Biochemist: The target is an antibiotic biosynthesis monooxygenase domain from Actinomycetes, and the binder is a nanobody. The site is chemically mixed: helices offer arginines, a lysine, an aspartate and a glutamine around a few greasy side chains, and a neighbouring strand adds a valine, a glutamate and an isoleucine. A binder has to satisfy the charges without giving up the hydrophobic contacts. These are the two chains.

Target sequence: MNESSAYVQVATIVAKTGDEDAVGRLLSECVAPSRAEAGVLRYDLARSARDPRRFVVYEVYRDRAARDAHRDSEHVQRLIVGDVLKRAETVEIAPFVPVSELV

Starting nanobody: EVQLQASGGGLVQPGGSLRLSCAASGITGTILAMSWYRQAPGKQREVVATIFSSGSTYYQDSVEGRFTISRDMAKNTVYLQMNSLKPEDTAVYFCNAIVEGSTVNDYWGQGTQVTVSS

Here is the predicted structure of the unmutated complex.
């Protein structure tokens, strides 16, 4: 794997009040099919210990093309774009560059 | 700033057709989806059709087979071809875009009235 081409991003989702459990279920449902994508090296979902409306997804892709394929996948379009995004108060997506070796 | 301009509404007889257009300008990110919503008097706004960045589509059951959503990528314009119109399709139609930048935001156009009556 070429470390210099890896695409890392963190998505932070804050659910609207009352939608936090639905958002959690939809994000959880998205994990297994995302991890099954050939270009997805890591896809880890966590919920804030302090704010139950807040979720983060740590995402590592083989390259930018793999990240774009994930965005266009059936499961992301159905679960995230078609549902989670309608229940979210905010969604932030930030790219990162690997500093430590990817395992 | 992102702006959506919807047009193409009007008065039509049952069984007739209309084509709605929605042109997006000021896009500074990736369009994840564009949608048509409608709101009839006394009802909540509801999604009618969506076209995703992949080109795949979604339709509300009541319009599937009669309405077709499409997009002209070069013009950042989404269309709704509405065939076999029924009185229950009467509503104000709104276009919506979900855009990914550093944040993901949705944007709404002004409504365009569609009236189906004899």
């Amino acid at each position: 794997m070429n470390e210099s081409s890896a695409y890392v991003q963190v998505a932070t989702i804050v659910a609207k009040t009352g939608d936090e459990d639905a958002v959690g279920r939809l994000l959880s449902e998205c994990v297994a099919p995302s991890r099954a994508e050939a270009g997805v090296l890591r896809y880890d979902l966590a919920r804030s210990a302090r704010d139950p409306r807040r979720f983060v997804v740590y995402e590592v892709y083989r390259d930018r093309a793999a990240r774009d394929a994930h965005r266009d996948s059936e499961h992301v379009q159905r679960l995230i774009v078609g549902d989670v995004l309608k229940r979210a108060e905010t969604v932030e997506i930030a790219p990162f560059v690997p500093v430590s070796e990817l395992v | 700033e992102v702006q959506l301009q919807a047009s193409g509404g009007g008065l039509v007889q049952p069984g007739g057709s209309l084509r709605l257009s929605c042109a997006a300008s000021g896009i500074t990110g990736t369009i994840l989806a564009m949608s048509w919503y409608r709101q009839a008097p006394g009802k909540q706004r509801e999604v009618v059709a969506t076209i995703f960045s992949s080109g795949s589509t979604y339709y509300q059951d009541s319009v599937e087979g009669r309405f077709t959503i499409s997009r002209d990528m070069a013009k950042n314009t989404v269309y709704l071809q509405m065939n076999s119109l029924k009185p229950e399709d009467t509503a104000v139609y709104f276009c919506n875009a979900i855009v990914e930048g550093s944040t993901v935001n949705d944007y709404w156009g002004q409504g365009t009235q569609v009236t189906v009556s004899s």

Structural biologist: One caution first: every structure and every outcome here is computed by a structure prediction model, and no experiment has checked any of it. Numbering is sequential along each chain, not an antibody scheme. In the starting model, the binder's L32 (CDR1) packs on the target's R71 and V81, while F52 (CDR2) covers Q77 and V81. Nearby, S53, S54 and S56 hydrogen-bond to D72 or Q77. In CDR3, E100 forms a salt bridge with R67, V104 packs against L85, V91 and I93, and the backbones of S102 and V104 pair with the strand. This start is our first reference.

Biochemist: Take CDR1 first. The binder's T30 makes only slight contact with the target's R71. What does T30→E do?

Structural biologist: It is a far poorer predicted binder, so the reference stays. The model no longer places this mutant confidently, so there are no contacts to interpret. An acid might seem a good partner for R71, but the target's D72 is close by, and repulsion from it may be part of the problem.

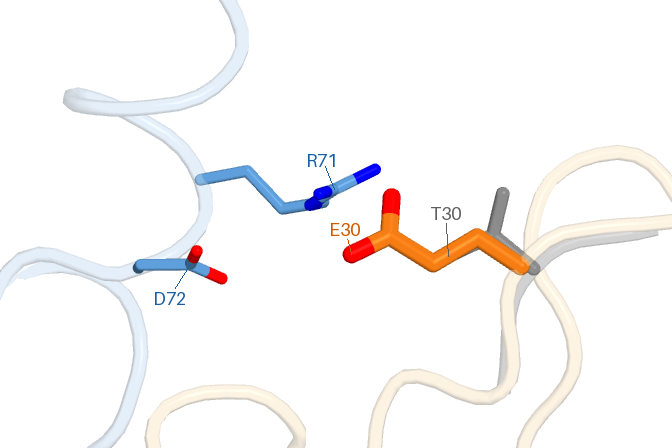
T30→E laid onto the earlier design's pose, near the target's R71 and D72, with the old side chain gray, the new one orange and the target's residues blue. Only one of the repeated predictions is pictured each time, with dashes for its possible hydrogen bonds; the text follows the consensus of the predictions, so the two can differ.

Biochemist: In CDR2, the binder's S53 hydrogen-bonds to the target's D72. What about S53→V?

Structural biologist: The modelled interaction gets weaker, and the reference is unchanged. V53 merely grazes R71, D72 and Q77, and the hydrogen bond is gone. The likely reason is that valine's side chain has no polar group to offer an aspartate.

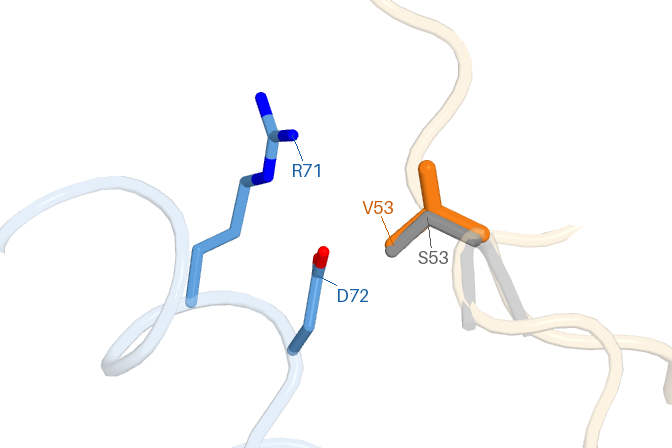
S53→V beside the target's R71 and D72.

Biochemist: The next mutant changes two hydrophobic residues together, L32→F in CDR1 and F52→L in CDR2. Both originals pack on the target's V81, L32 also touching R71 and F52 also touching Q77.

Structural biologist: Predicted affinity is far lower, and the reference stands. The model loses confidence in how the mutant sits. Exchanging a branched side chain for a ring, and a ring for a branched one, may upset the fit at V81, but this pair can't show which mutation matters.

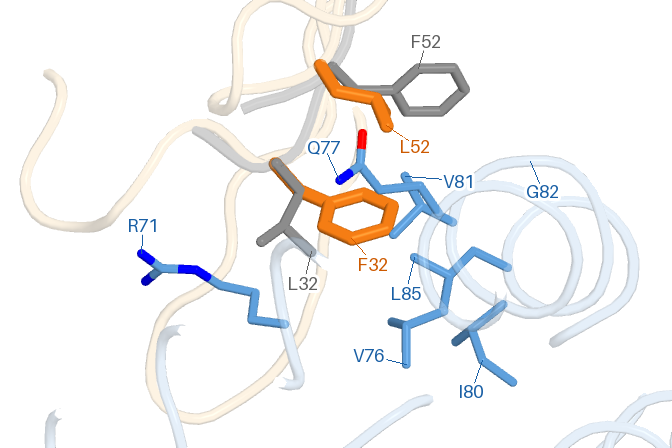
L32→F and F52→L laid onto the earlier design's pose, with the target's R71, V76, Q77, I80, V81, G82 and L85.

Biochemist: Now another pair: S54→Y in CDR2 and E100→I in CDR3. The binder's S54 touches the target's D72 and hydrogen-bonds to Q77, while E100 pairs with R67 and packs on I93.

Structural biologist: This double mutant is predicted to weaken binding severely, so it is not carried forward. No reliable placement survives. Isoleucine cannot form a salt bridge with R67, which is a plausible cost, but the bulk of Y54 could matter just as much.

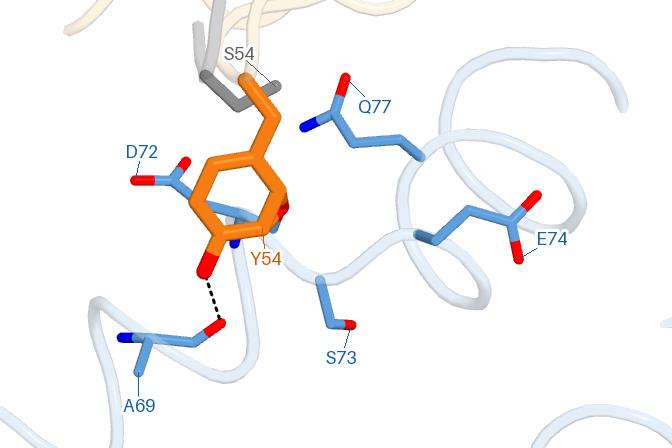
S54→Y near the target's A69, D72, S73, E74 and Q77.

Biochemist: Back to position 53, this time with a positive charge: S53→R, facing the target's D72 but with R71 close at hand.

Structural biologist: Predicted binding is essentially unchanged, and the reference is kept. R53 forms a salt bridge with D72 but sits near the like-charged R71. Elsewhere, the binder's E100 gains a salt bridge with R71 and S56 loses its hydrogen bond to Q77. Attraction and repulsion probably offset each other.

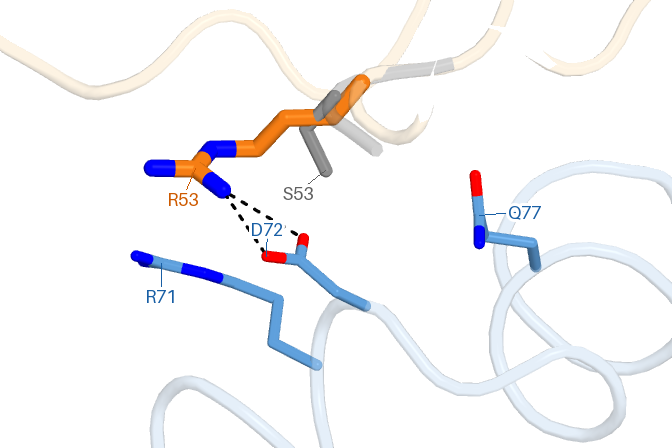
S53→R with the target's R71, D72 and Q77.

Biochemist: Return to T30, which barely meets the target's R71. What happens with T30→Y?

Structural biologist: There is a predicted gain, and this mutant becomes the new reference. Y30 packs on R71 and hydrogen-bonds to both R71 and D72, and the binder's S53 picks up a hydrogen bond to Q77. Tyrosine probably suits this spot because it combines an aromatic face for the arginine with a polar hydroxyl.

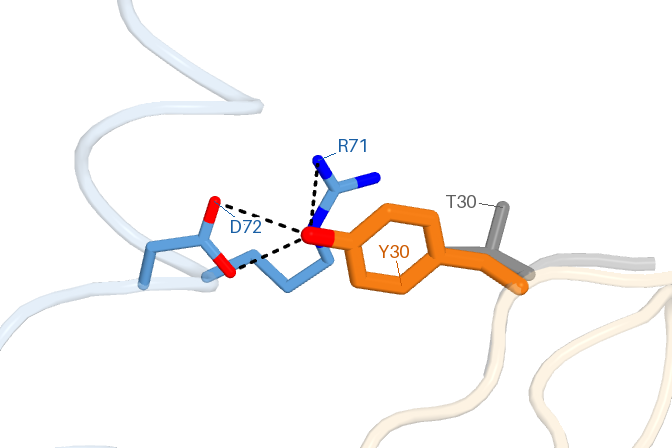
T30→Y beside the target's R71 and D72.

Biochemist: With Y30 in place, consider L32→F on its own. The binder's L32 still packs on the target's R71 and V81.

Structural biologist: It costs a great deal: a much poorer predicted binder, and the reference remains the Y30 design. Confidence in the pose disappears. Both side chains are hydrophobic, so the larger, flat ring may simply not fit where leucine does.

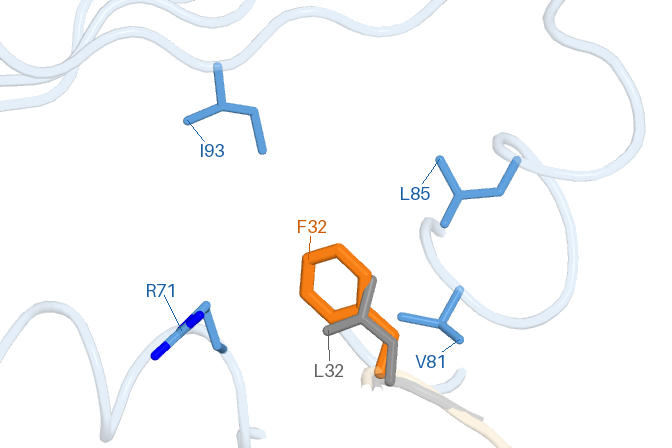
L32→F near the target's R71, V81, L85 and I93.

Biochemist: In CDR3, the binder's S102 pairs with the target's I93 backbone to backbone. How does S102→Y fare?

Structural biologist: It makes no real difference to predicted affinity, and the reference stays put. The backbone hydrogen bond to I93 persists. Since that contact doesn't use the side chain, a much larger one appears to be tolerated.

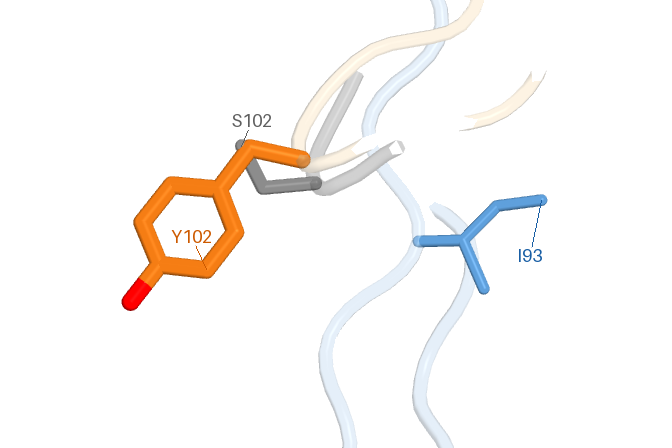
S102→Y beside the target's I93.

Biochemist: Two CDR2 serines change next, S53→Y and S56→Q. In the reference, the binder's S53 hydrogen-bonds to the target's D72 and Q77, and S56 only brushes Q77.

Structural biologist: The modelled interaction gets much weaker, and the mutant is set aside. The model cannot settle on a placement. A bulky ring in place of a small serine at 53 could be the trouble, but S56→Q changed alongside it.

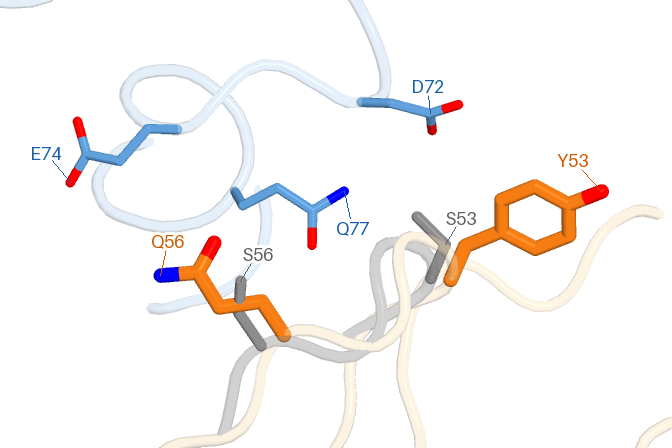
S53→Y and S56→Q with the target's D72, E74 and Q77.

Biochemist: Then try S56→Q with a different partner, S102→G. The binder's S56 has only its light touch on the target's Q77, and S102 has its backbone link to I93.

Structural biologist: Predicted binding holds level, with no change of reference. Q56 lightly touches E74 and Q77, and G102 keeps the backbone hydrogen bond to I93. So S56→Q looks tolerable in this setting, which shifts suspicion in the previous pair towards S53→Y without proving it.

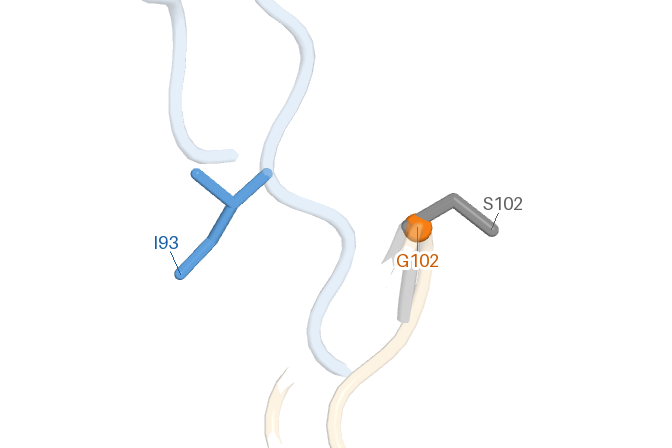
S102→G beside the target's I93.

Biochemist: Another hydrophobic pair: L32→I with F52→L. The binder's L32 packs on the target's R71 and V81, and F52 on Q77, V81 and G82.

Structural biologist: A large predicted loss, so the reference is retained. Again the mutant has no dependable pose. Both new residues are still hydrophobic, which suggests that shape matters here as well as greasiness, though the two effects cannot be separated.

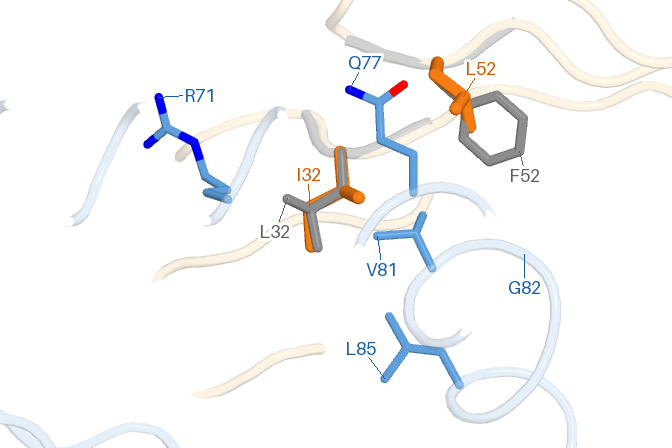
L32→I and F52→L laid onto the earlier design's pose, with the target's R71, Q77, V81, G82 and L85.

Biochemist: What if CDR1 is trimmed, with Y30→A and L32→T? That removes the ring that meets the target's R71 and D72, and the leucine on R71 and V81.

Structural biologist: It is predicted to weaken binding drastically, and neither mutation is kept. The model gives no trustworthy arrangement. Alanine has neither ring nor hydroxyl, and threonine is smaller and more polar than leucine; either loss could contribute.

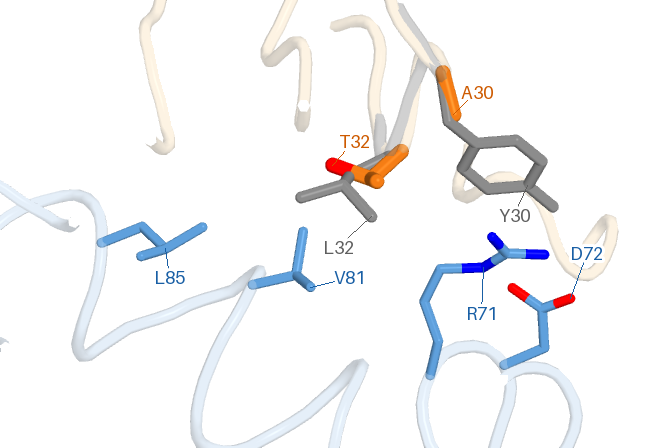
Y30→A and L32→T laid onto the earlier design's pose, with the target's R71, D72, V81 and L85.

Biochemist: Now two CDR3 changes, I98→F and S102→R. The binder's I98 makes scant contact with the target's V81 and L85, and S102 has the backbone bond to I93.

Structural biologist: This double mutant is a better predicted binder and becomes the reference, carrying both mutations along with Y30. F98 packs on L85 and K86, while R102 keeps the same backbone bond. The larger hydrophobic surface of F98 is the likelier source of the gain, but neither mutation is tested alone.

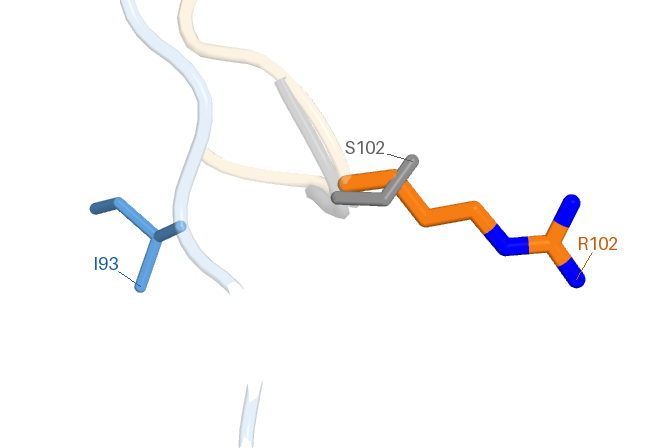
S102→R beside the target's I93.

Biochemist: Next, S53→H together with V104→L. The binder's S53 bonds to the target's D72 and Q77; V104 packs on L85 and V91 and pairs with V91 through its backbone.

Structural biologist: Predicted affinity falls steeply, and the reference holds. No confident pose remains to show why. Both replacements are larger than the originals, so crowding is possible at either position.

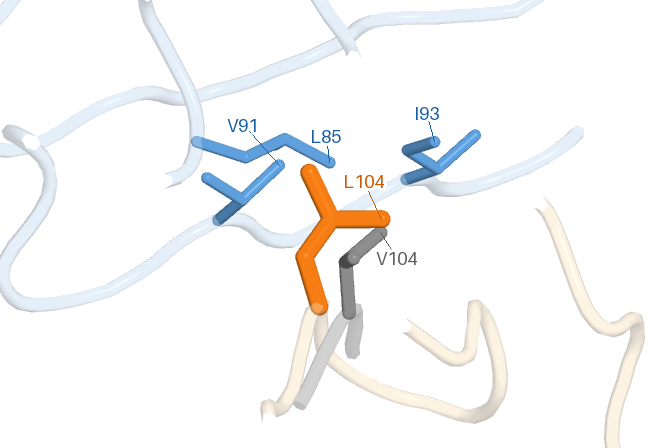
V104→L laid onto the earlier design's pose, near the target's L85, V91 and I93.

Biochemist: Y30 now hydrogen-bonds to the target's R71 and D72 and packs on R71. What does Y30→I do?

Structural biologist: It is a poorer predicted binder, so Y30 stays. I30 still packs on R71, but both hydrogen bonds are lost. The binder's S54 gains packing on D72, and F52 loses its contact with G82. Hydrophobic contact alone seems not to replace tyrosine's polar group.

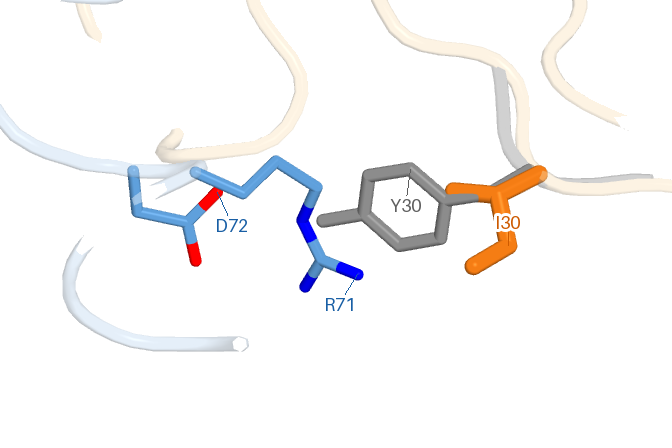
Y30→I with the target's R71 and D72.

Biochemist: And S54→V? In the reference, the binder's S54 hydrogen-bonds to the target's Q77.

Structural biologist: That brings a predicted loss, and S54 is retained. V54 packs on D72 but no longer bonds to Q77. A nonpolar side chain is probably a poor exchange beside these polar neighbours.

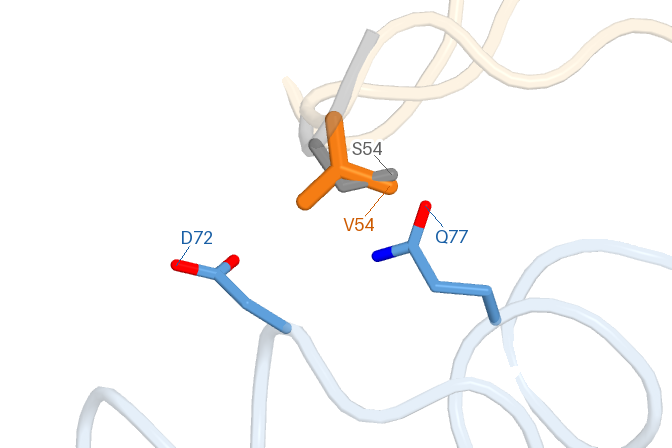
S54→V near the target's D72 and Q77.

Biochemist: In CDR3, the binder's T103 packs on the target's E92. Consider T103→D.

Structural biologist: The modelled interaction weakens, leaving the reference as it was. D103 lies close to E92, and two negative charges side by side should repel.

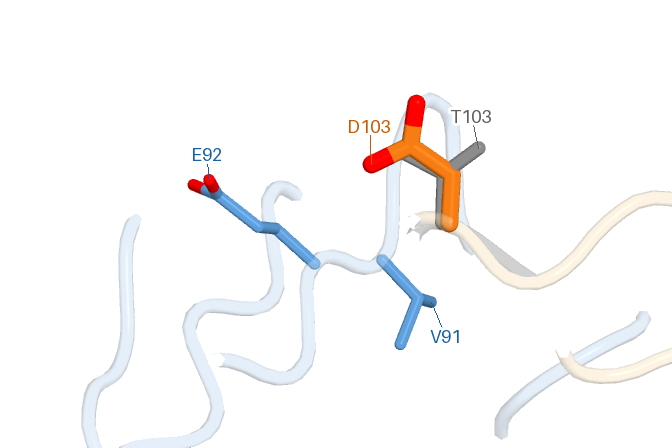
T103→D beside the target's V91 and E92.

Biochemist: One more at position 53: S53→F, replacing the serine that bonds to the target's D72 and Q77.

Structural biologist: Predicted binding drops sharply, and the reference does not move. The model can't place the mutant with confidence. Phenylalanine is both bulky and unable to hydrogen-bond through its side chain, so it is a doubtful neighbour for D72 and Q77.

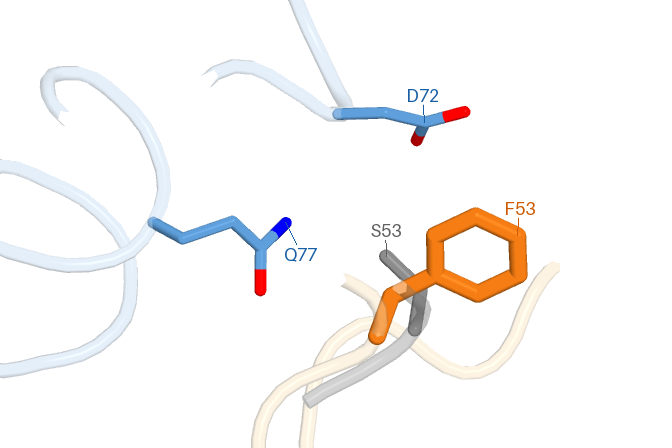
S53→F near the target's D72 and Q77.

Biochemist: So which design stands at the end?

Structural biologist: The one with T30→Y, I98→F and S102→R, predicted to be far better than the start, with a confidently modelled interface.

Final nanobody: EVQLQASGGGLVQPGGSLRLSCAASGITGYILAMSWYRQAPGKQREVVATIFSSGSTYYQDSVEGRFTISRDMAKNTVYLQMNSLKPEDTAVYFCNAFVEGRTVNDYWGQGTQVTVSS

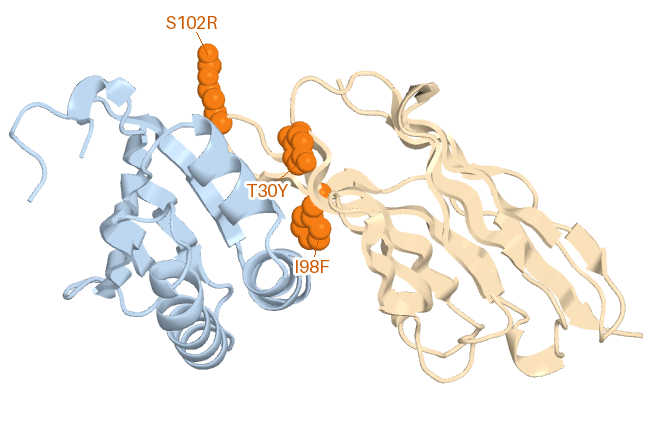
The whole final complex, with the target pale blue, the binder pale orange and the side chains that differ from the start shown as orange spheres.

Biochemist: What, then, does this target want from a binder?

Structural biologist: At 30, the predictions favor tyrosine, which can both pack on the target's R71 and hydrogen-bond with R71 and D72. Isoleucine does only the first and is predicted to be worse; glutamate is far worse.

At 32, keep leucine against R71 and V81. Phenylalanine alone is very costly, and isoleucine and threonine fail too, though only in pairs. F52 is worth keeping for its packing on Q77, V81 and G82, but its replacement by leucine is never isolated.

Biochemist: And the polar patch around D72 and Q77?

Structural biologist: Small, polar residues serve it best. Serine at 53 outdoes valine and phenylalanine, while arginine merely matches it in the starting background. Tyrosine and histidine there appear only in failed pairs. Serine at 54 is favored over valine. Position 56 looks more forgiving, since glutamine is tolerated alongside S102→G.

Biochemist: That leaves CDR3.

Structural biologist: A large hydrophobic residue at 98 is promising against L85 and K86, with the caveat that F98 arrived together with R102. Position 102 accepts varied side chains because its bond to I93 runs through the backbone. E100 pairs with R67 and V104 packs on L85 and V91, so both are sensible to keep, though neither is tested alone. At 103, avoid a negative charge facing E92. Overall, the predictions favor hydrophobic side chains of the right shape, small polar groups near D72 and Q77, and charges placed opposite their partners, not beside their like.